Interviewer: The starting design is a 63-residue minibinder: SGDLAPKEGETPAERARRERRVMMLGALVMREGAGKSREERVAILKRLMKMSDDELARELAAQ

Its target is catechol 2,3-dioxygenase from Betaproteobacteria: MAIQGFAHINVSTSDLERSRRFYAEILGLQDGYRPQFGRNGAWMYLGDQPIVHISTSRSPVPPTGKTDAFDHFALWTKDIEHYRNLLKTHGIKFAEFGVPETFQYQLFFKDPDGTEIELIFSGEEALLATQAKDAKMDGSFGRDN

In silico complex, binder last:
């Protein structure tokens, strides 16, 4: 009962500037204050909360995708059409799913280092999108159910 | 349910009403749209979205 909320996720990258651009341009997060640590990184803010921390990988081998145990992280979002267009304009492959029992809609795609991201939508736009069922997964996607 | 999808400025009561409306819309479109085409389900949902919360509640109870 002492946990007070979700604070952040930390992602590793082989190219800090590429990762920073992705989180800024696709997810609309902002670079901000970051304490000095022993290695380069960035804290990416939603408002005044640094919800994504980016750290440079110590390995010279680029990340190859998600691990066996960790699959993806998710962010609450709105405006499905905005994100469809944004991802298409940037040439980012994504998959779409309706979640009938919870009346939610999902977009799945990867950051430049292979970490999978879910944008989750709720409300009437998500319900309408689910009934339309005009989206199809392509590539690495989460799942229905 | 926690504050996983907060809306700025929304009271808990307003959030509960919003969530209940979406649940009623979903239940009604699933019931009325069973076995229907995608286009028919979208049309059903768009019609239901014009109804008030009270009207939706009555429709759901008439089952």
């Amino acid at each position: 009962m002492a946990i007070q909320g979700f604070a952040h996720i930390n992602v590793s990258t082989s190219d800090l500037e590429r990762s920073r651009r992705f989180y800024a341009e696709i997810l609309g997060l902002q670079d901000g204050y970051r304490p000095q640590f022993g290695r380069n990184g960035a804290w990416m803010y939603l408002g005044d909360q640094p919800i994504v921390h980016i750290s440079t990988s110590r390995s010279p081998v680029p990340p190859t995708g998600k691990t066996d145990a960790f699959d993806h992280f998710a962010l609450w979002t709105k405006d499905i059409e905005h994100y469809r267009n944004l991802l298409k304009t940037h040439g980012i492959k994504f998959a779409e799913f309706g979640v009938p029992e919870t009346f939610q809609y999902q977009l799945f795609f990867k950051d430049p280092d292979g970490t999978e991201i879910e944008l989750i939508f709720s409300g009437e736009e998500a319900l309408l999108a689910t009934q339309a069922k005009d989206a199809k997964m392509d590539g690495s996607f989460g799942r229905d159910n | 349910s926690g504050d996983l999808a907060p809306k700025e400025g929304e009271t808990p009561a307003e959030r509960a009403r919003r969530e209940r409306r979406v649940m009623m819309l979903g239940a009604l479109v699933m019931r009325e749209g069973a076995g229907k085409s995608r286009e028919e389900r979208v049309a059903i949902l768009k019609r239901l979205m014009k109804m008030s919360d009270d009207e939706l509640a009555r429709e759901l109870a008439a089952q």

How does the binder sit?

Designer: All structures and binding effects here are computed, with no experimental measurements behind them. On the binder's first helix, R21 forms a salt bridge with target E124, L25 rests against that same glutamate, V22 meets target F103 and G123, and V29 touches target Q131. On its second helix, R41 hydrogen-bonds to Q131, while R38, V42, L45, K46 and M49 lie along the target's stretch from E124 to K133. In the binder's N-terminal loop, A5 leans on target W76.

Interviewer: Would the K46->Q variant bind more weakly than this baseline, or more strongly?

Designer: More strongly, by prediction, so it becomes the baseline. The lysine on helix 2 lies against target L128, which the glutamine only grazes. Removing a charge beside a hydrophobic residue may help, but the contacts alone don't explain the gain.

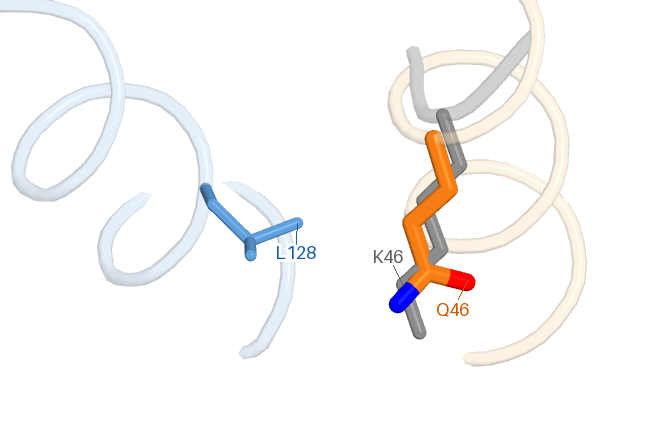
K46->Q beside target L128, with the old side chain gray, the new one orange and the target blue. Each close-up shows one of several predicted models, with close polar atoms joined by dashes; the text follows the consensus of the predictions, so the two can differ.

Interviewer: Suppose R38->A is introduced. What happens to binding?

Designer: Little change is predicted, and the baseline stays. Arginine touches target A132, K133 and D134, with a salt bridge to D134. Alanine keeps only A132, and binder L45 loses target Q131. The salt bridge seems dispensable.

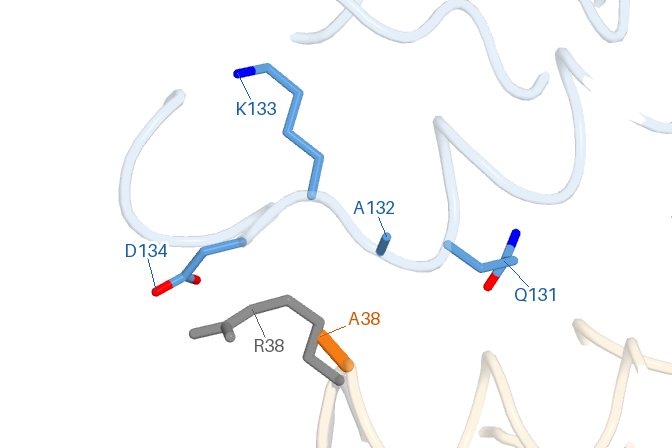
R38->A with target Q131, A132, K133 and D134.

Interviewer: With L25->Y + L45->V, does the binder become less sticky?

Designer: Yes, far less in the prediction. L25 rests on target E124, and L45 covers target L127, L128 and Q131, but the variant has no reliable placement. Tyrosine might crowd the interface, or the shorter valine might leave a gap; their effects can't be separated.

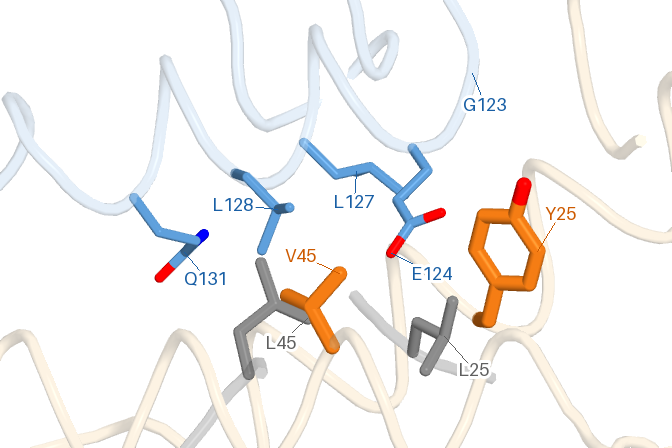
L25->Y + L45->V with target E124, L127, L128 and Q131.

Interviewer: Would R21->Y bind more weakly or more strongly?

Designer: Probably neither; predicted binding is roughly equal, so R21 stays. Tyrosine replaces the salt bridge to target E124 with a hydrogen bond and packing, which may compensate. Elsewhere, binder S1 and L4 gain backbone hydrogen bonds while A5 loses one.

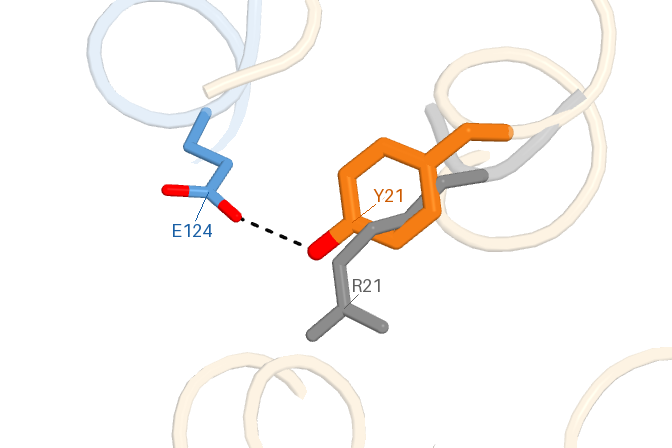
R21->Y beside target E124.

Interviewer: Suppose the substitution is R38->Y. What happens?

Designer: Binding is expected to weaken sharply. Arginine lies along target A132 to D134, whereas the tyrosine variant finds no convincing bound arrangement. Since alanine is tolerated here, the rigid, bulky ring is a likelier cause than the missing salt bridge.

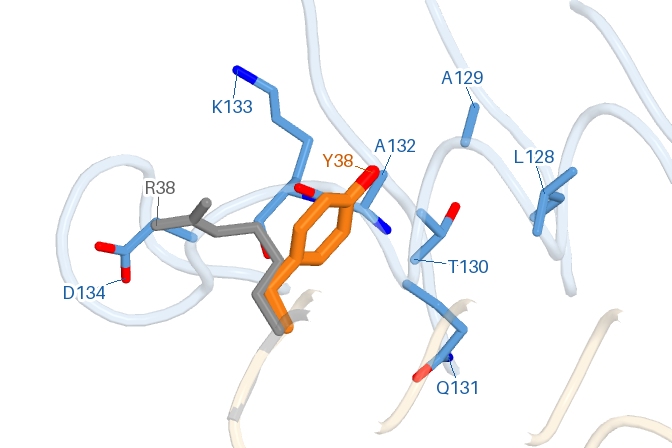
R38->Y laid onto the earlier design's pose, with target L128 through D134.

Interviewer: Does R41->Q make the binder less sticky?

Designer: Yes, the predicted loss is large. R41 hydrogen-bonds to both the backbone and side chain of target Q131, and with glutamine the binder can't be placed with confidence. Glutamine can also donate hydrogen bonds, so arginine's reach or charge probably matters.

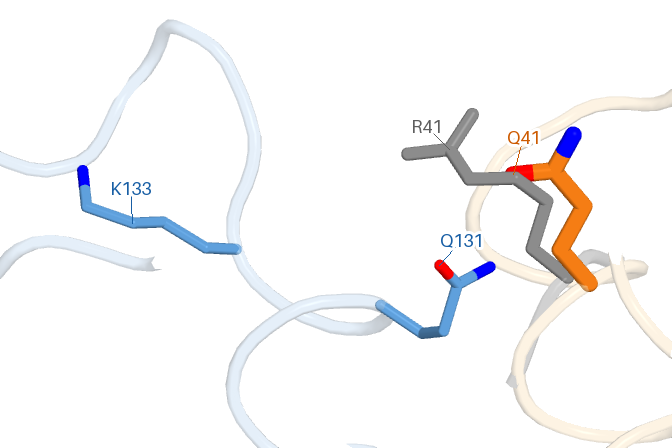
R41->Q with target Q131 and K133.

Interviewer: Would R38->E be weaker than the baseline, or stronger?

Designer: Weaker, as modelled. Glutamate still touches target A132, but puts a negative charge near target D134, where arginine makes a salt bridge. Binder D3 and L45 also lose contact with target T102 and Q131, respectively. Repulsion would explain why this costs more than alanine does.

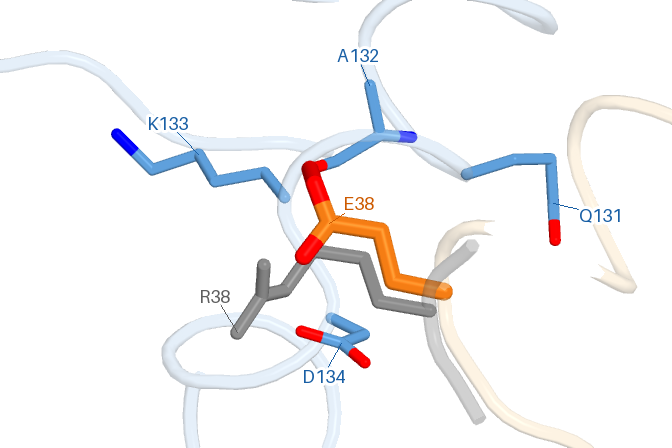
R38->E with target Q131 through D134.

Interviewer: Suppose R21->Q + R41->N go in together. What follows?

Designer: Predicted binding falls steeply, and no dependable complex emerges. The pair removes both the arginine that bridges to target E124 and the one that bonds to target Q131. The earlier variants make R41 the stronger suspect, though neither substitution is isolated here.

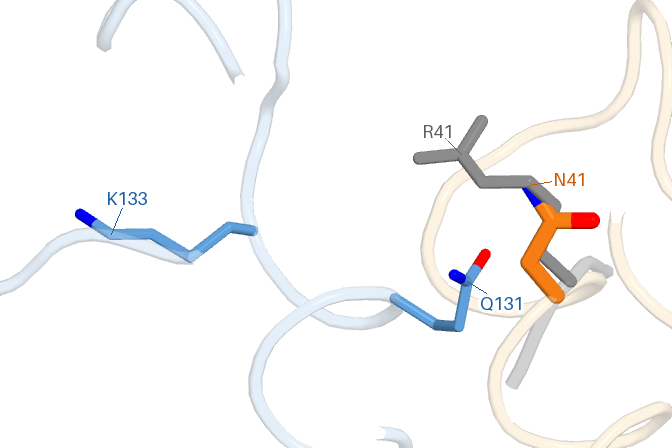
R41->N laid onto the earlier design's pose, with target Q131 and K133.

Interviewer: With L4->R + A5->S, is the binder less sticky?

Designer: Yes, it is predicted to be. In the loop, arginine gains packing against target W76 and a backbone hydrogen bond to target S122, both of which leucine only brushes. Serine keeps alanine's bond to S122 but loses W76. Binder D3 shifts from target T102 toward S122 and G123, and binder L45 loses target Q131. The new contacts apparently don't repay those lost.

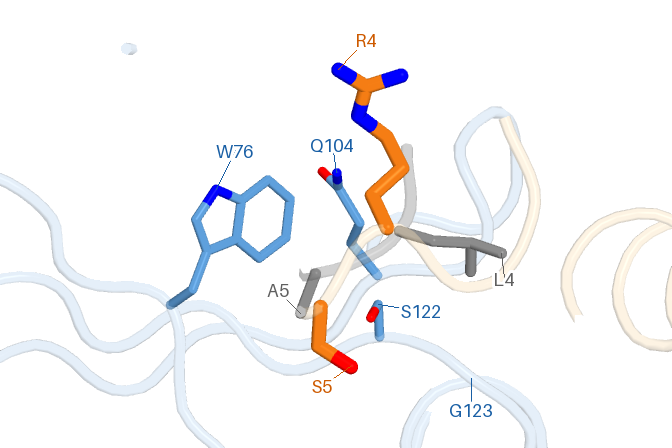
L4->R + A5->S with target W76, Q104, S122 and G123.

Interviewer: Would L45->G bind more weakly or more strongly?

Designer: Far more weakly, the prediction says, with the binder's position left uncertain. Leucine sits against target L127, L128 and Q131. Glycine has no side chain to cover that largely hydrophobic patch, and it may also loosen helix 2.

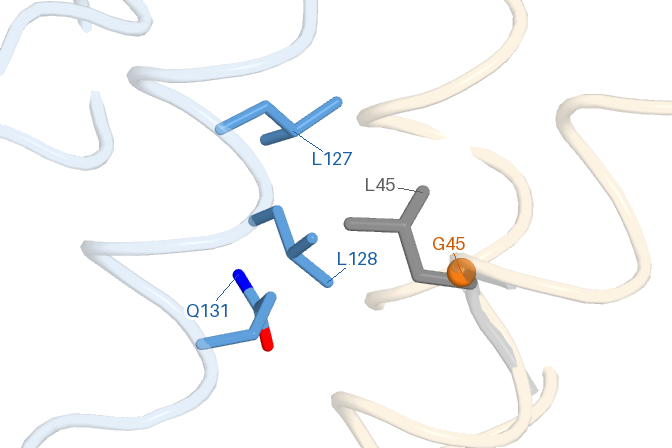
L45->G laid onto the earlier design's pose, with target L127, L128 and Q131.

Interviewer: What if A5->Y is introduced?

Designer: Binding is expected to weaken. Tyrosine still meets target W76 and also lies against and hydrogen-bonds to target S122. However, alanine's backbone hydrogen bond to S122 is gone, and binder D3 leaves target T102. A small residue may let the loop settle closer.

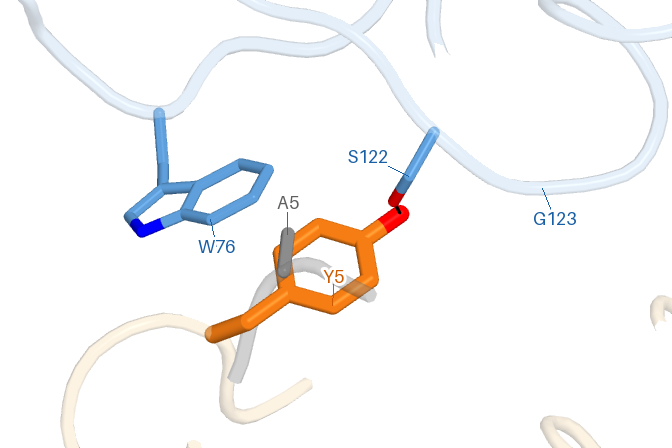
A5->Y with target W76, S122 and G123.

Interviewer: Does P6->K + R41->K leave the binder less sticky?

Designer: Yes, much less by computation, and no clear binding geometry remains. In the baseline, P6 rests on target W76 and R41 bonds to target Q131. Lysine preserves arginine's charge but lacks its branched hydrogen-bonding group. That could matter, although losing the proline could too.

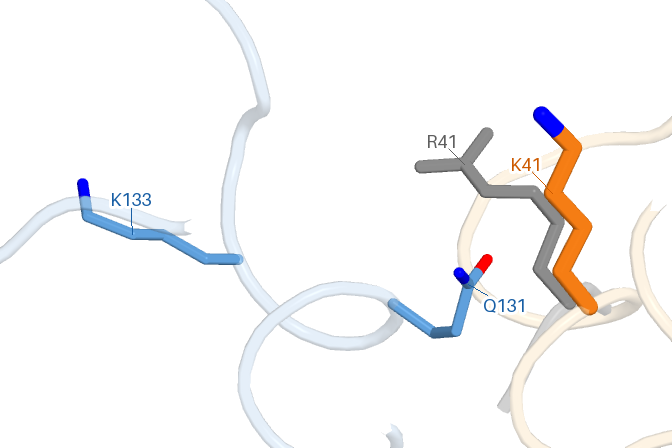
R41->K with target Q131 and K133.

Interviewer: Would G2->P be weaker than the baseline, or stronger?

Designer: Stronger in the prediction, and it is carried forward. Glycine only skims target W76 and Q104, while proline settles against target F103. Next door, binder D3 gains a backbone-to-backbone hydrogen bond with target T102 and a hydrogen bond to Q104. Proline plausibly both covers the aromatic ring and steadies the loop.

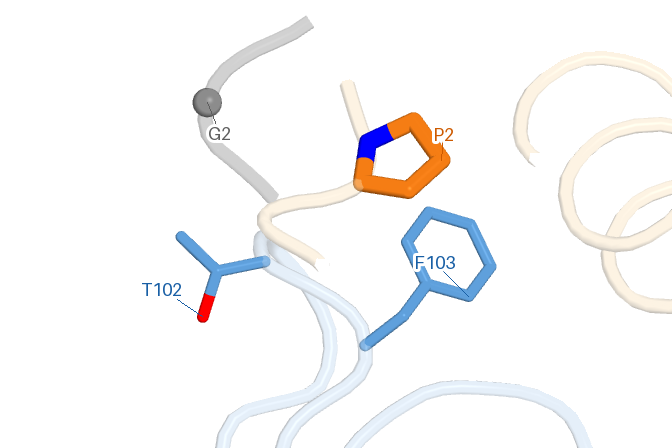
G2->P with target T102 and F103, the old binder laid onto the new pose.

Interviewer: Suppose V29->M + V42->A are added. What happens?

Designer: Binding is predicted to drop a long way, with no trustworthy placement of the binder. V29 on helix 1 touches target Q131, and V42 on helix 2 lies against target Q131 and A132. The longer methionine could crowd this spot, or alanine could leave it underfilled; the pair doesn't tell us which.

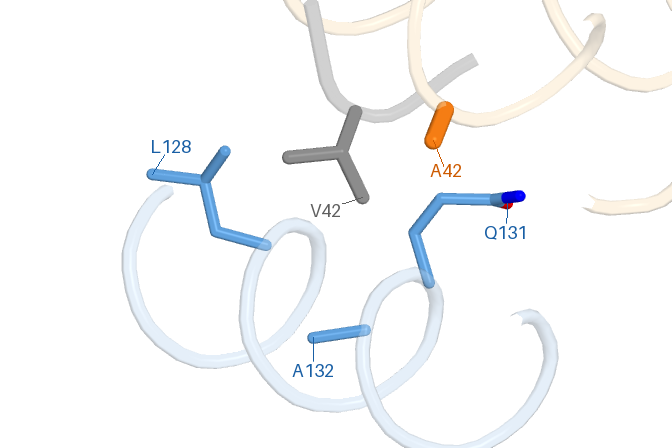
V42->A with target L128, Q131 and A132.

Interviewer: With D3->N + R38->A, does the binder become less sticky?

Designer: No, it is predicted to be stickier, and both substitutions join the baseline. Asparagine keeps the backbone bonds to target T102 and Q104, though aspartate's additional bond to Q104 goes. Alanine gives up the salt bridge to target D134 and nestles against D134 and A135. R38->A alone changes little on an earlier baseline, which hints at a role for D3->N, but the gain may need both.

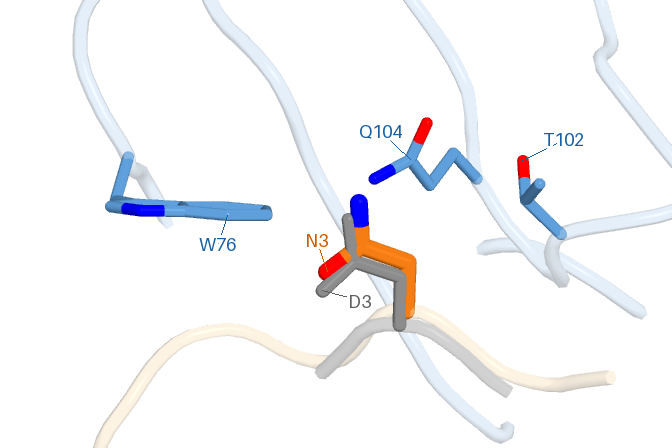
D3->N with target W76, T102 and Q104.

Interviewer: Would G26->A + Q46->K bind more weakly or more strongly?

Designer: Probably neither; it is modelled as roughly equal, and the baseline stays. On helix 1, alanine's methyl group reaches target F103 and L127, which glycine hardly meets. Lysine lies against target L128, as glutamine now does. Given the earlier preference for glutamine, a gain and a loss might cancel, or both substitutions might be neutral here.

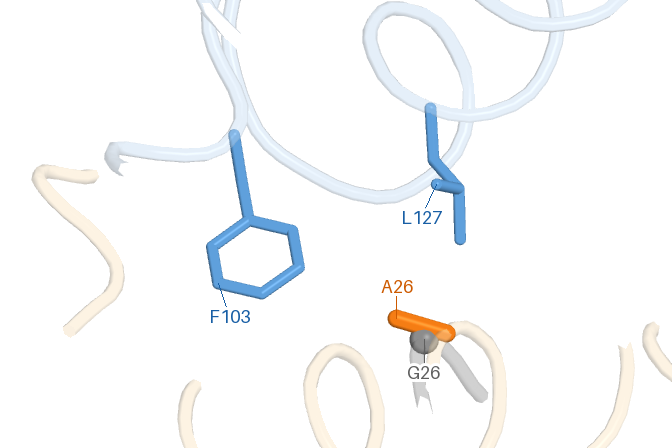
G26->A with target F103 and L127.

Interviewer: Suppose V22->L is introduced. What does binding do?

Designer: Little change is expected, so valine stays. Leucine keeps target F103 and G123 and adds E124. Elsewhere, binder R41 gains a salt bridge with target D134, and binder V42 and M49 reach target L128 and E124, respectively. More contacts don't necessarily mean stronger predicted binding.

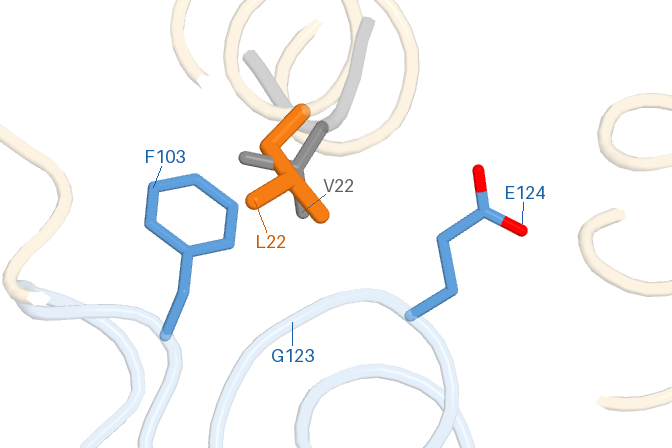
V22->L with target F103, G123 and E124.

Interviewer: Does A5->W + A38->L make the binder less sticky?

Designer: Yes, by a wide predicted margin, and how it would sit is unclear. A5 leans on target W76 and makes a backbone hydrogen bond to target S122, while A38 fits against target D134 and A135. Both replacements add bulk where tyrosine also fares poorly, so crowding at either site is plausible.

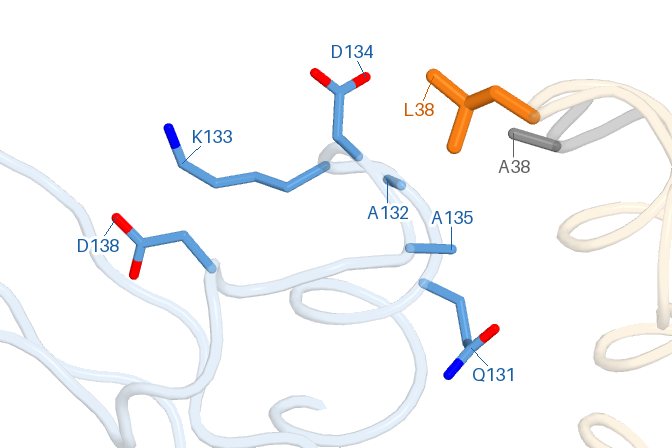
A38->L with target Q131 through A135 and D138.

Interviewer: Would N3->F be weaker than the baseline, or stronger?

Designer: Weaker, as computed. Phenylalanine rests against target T102 and keeps the backbone bond to target Q104, but loses asparagine's backbone pairing with T102. Binder S1 also loses its backbone pairing with target E101, and binder P2 leaves target F103. The large ring seems to pull the loop out of alignment.

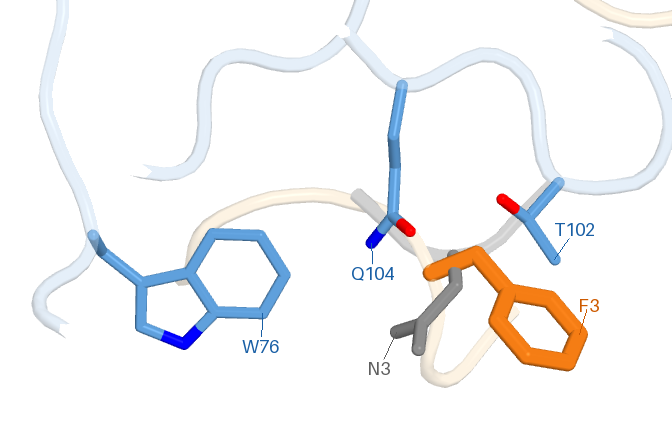
N3->F with target W76, T102 and Q104.

Interviewer: Which design comes out best overall?

Designer: The one carrying G2->P + D3->N + R38->A + K46->Q. It is predicted to bind far better than the start, and its interface is modelled with confidence. Its sequence is: SPNLAPKEGETPAERARRERRVMMLGALVMREGAGKSAEERVAILQRLMKMSDDELARELAAQ

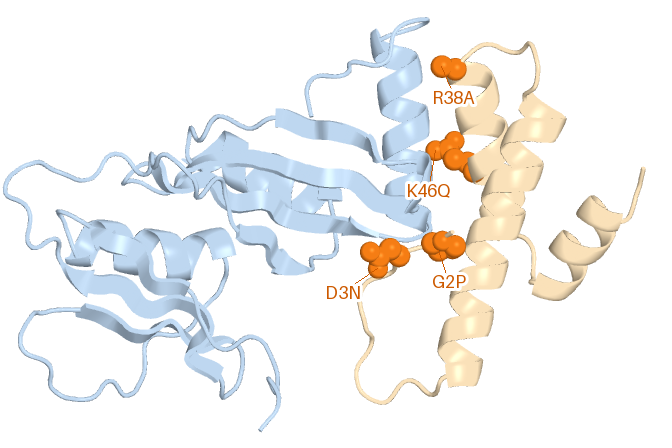
The whole final complex, with the target pale blue, the binder pale orange and the side chains that differ from the start as orange spheres.

Interviewer: What does this target want from a binder?

Designer: The predictions favor an N-terminal loop that lies close enough to make backbone hydrogen bonds with target E101, T102, Q104 and S122. In the binder, that goes with proline at 2 against target F103, asparagine at 3, and a small alanine at 5 that shares target W76 with P6.

On the helices, they favor arginine at 41 to hydrogen-bond with target Q131, and leucine at 45 to cover target L127 and L128. Position 21 accepts arginine or tyrosine as a partner for target E124, and position 22 accepts valine or leucine against target F103. The best design has alanine at 38 and neutral glutamine at 46. It also retains L25, V29 and V42, whose individual importance remains unresolved.

The predictions argue against large aromatic rings at binder positions 3, 5 and 38, a negative charge at 38 beside target D134, shrinking L45, and replacing R41.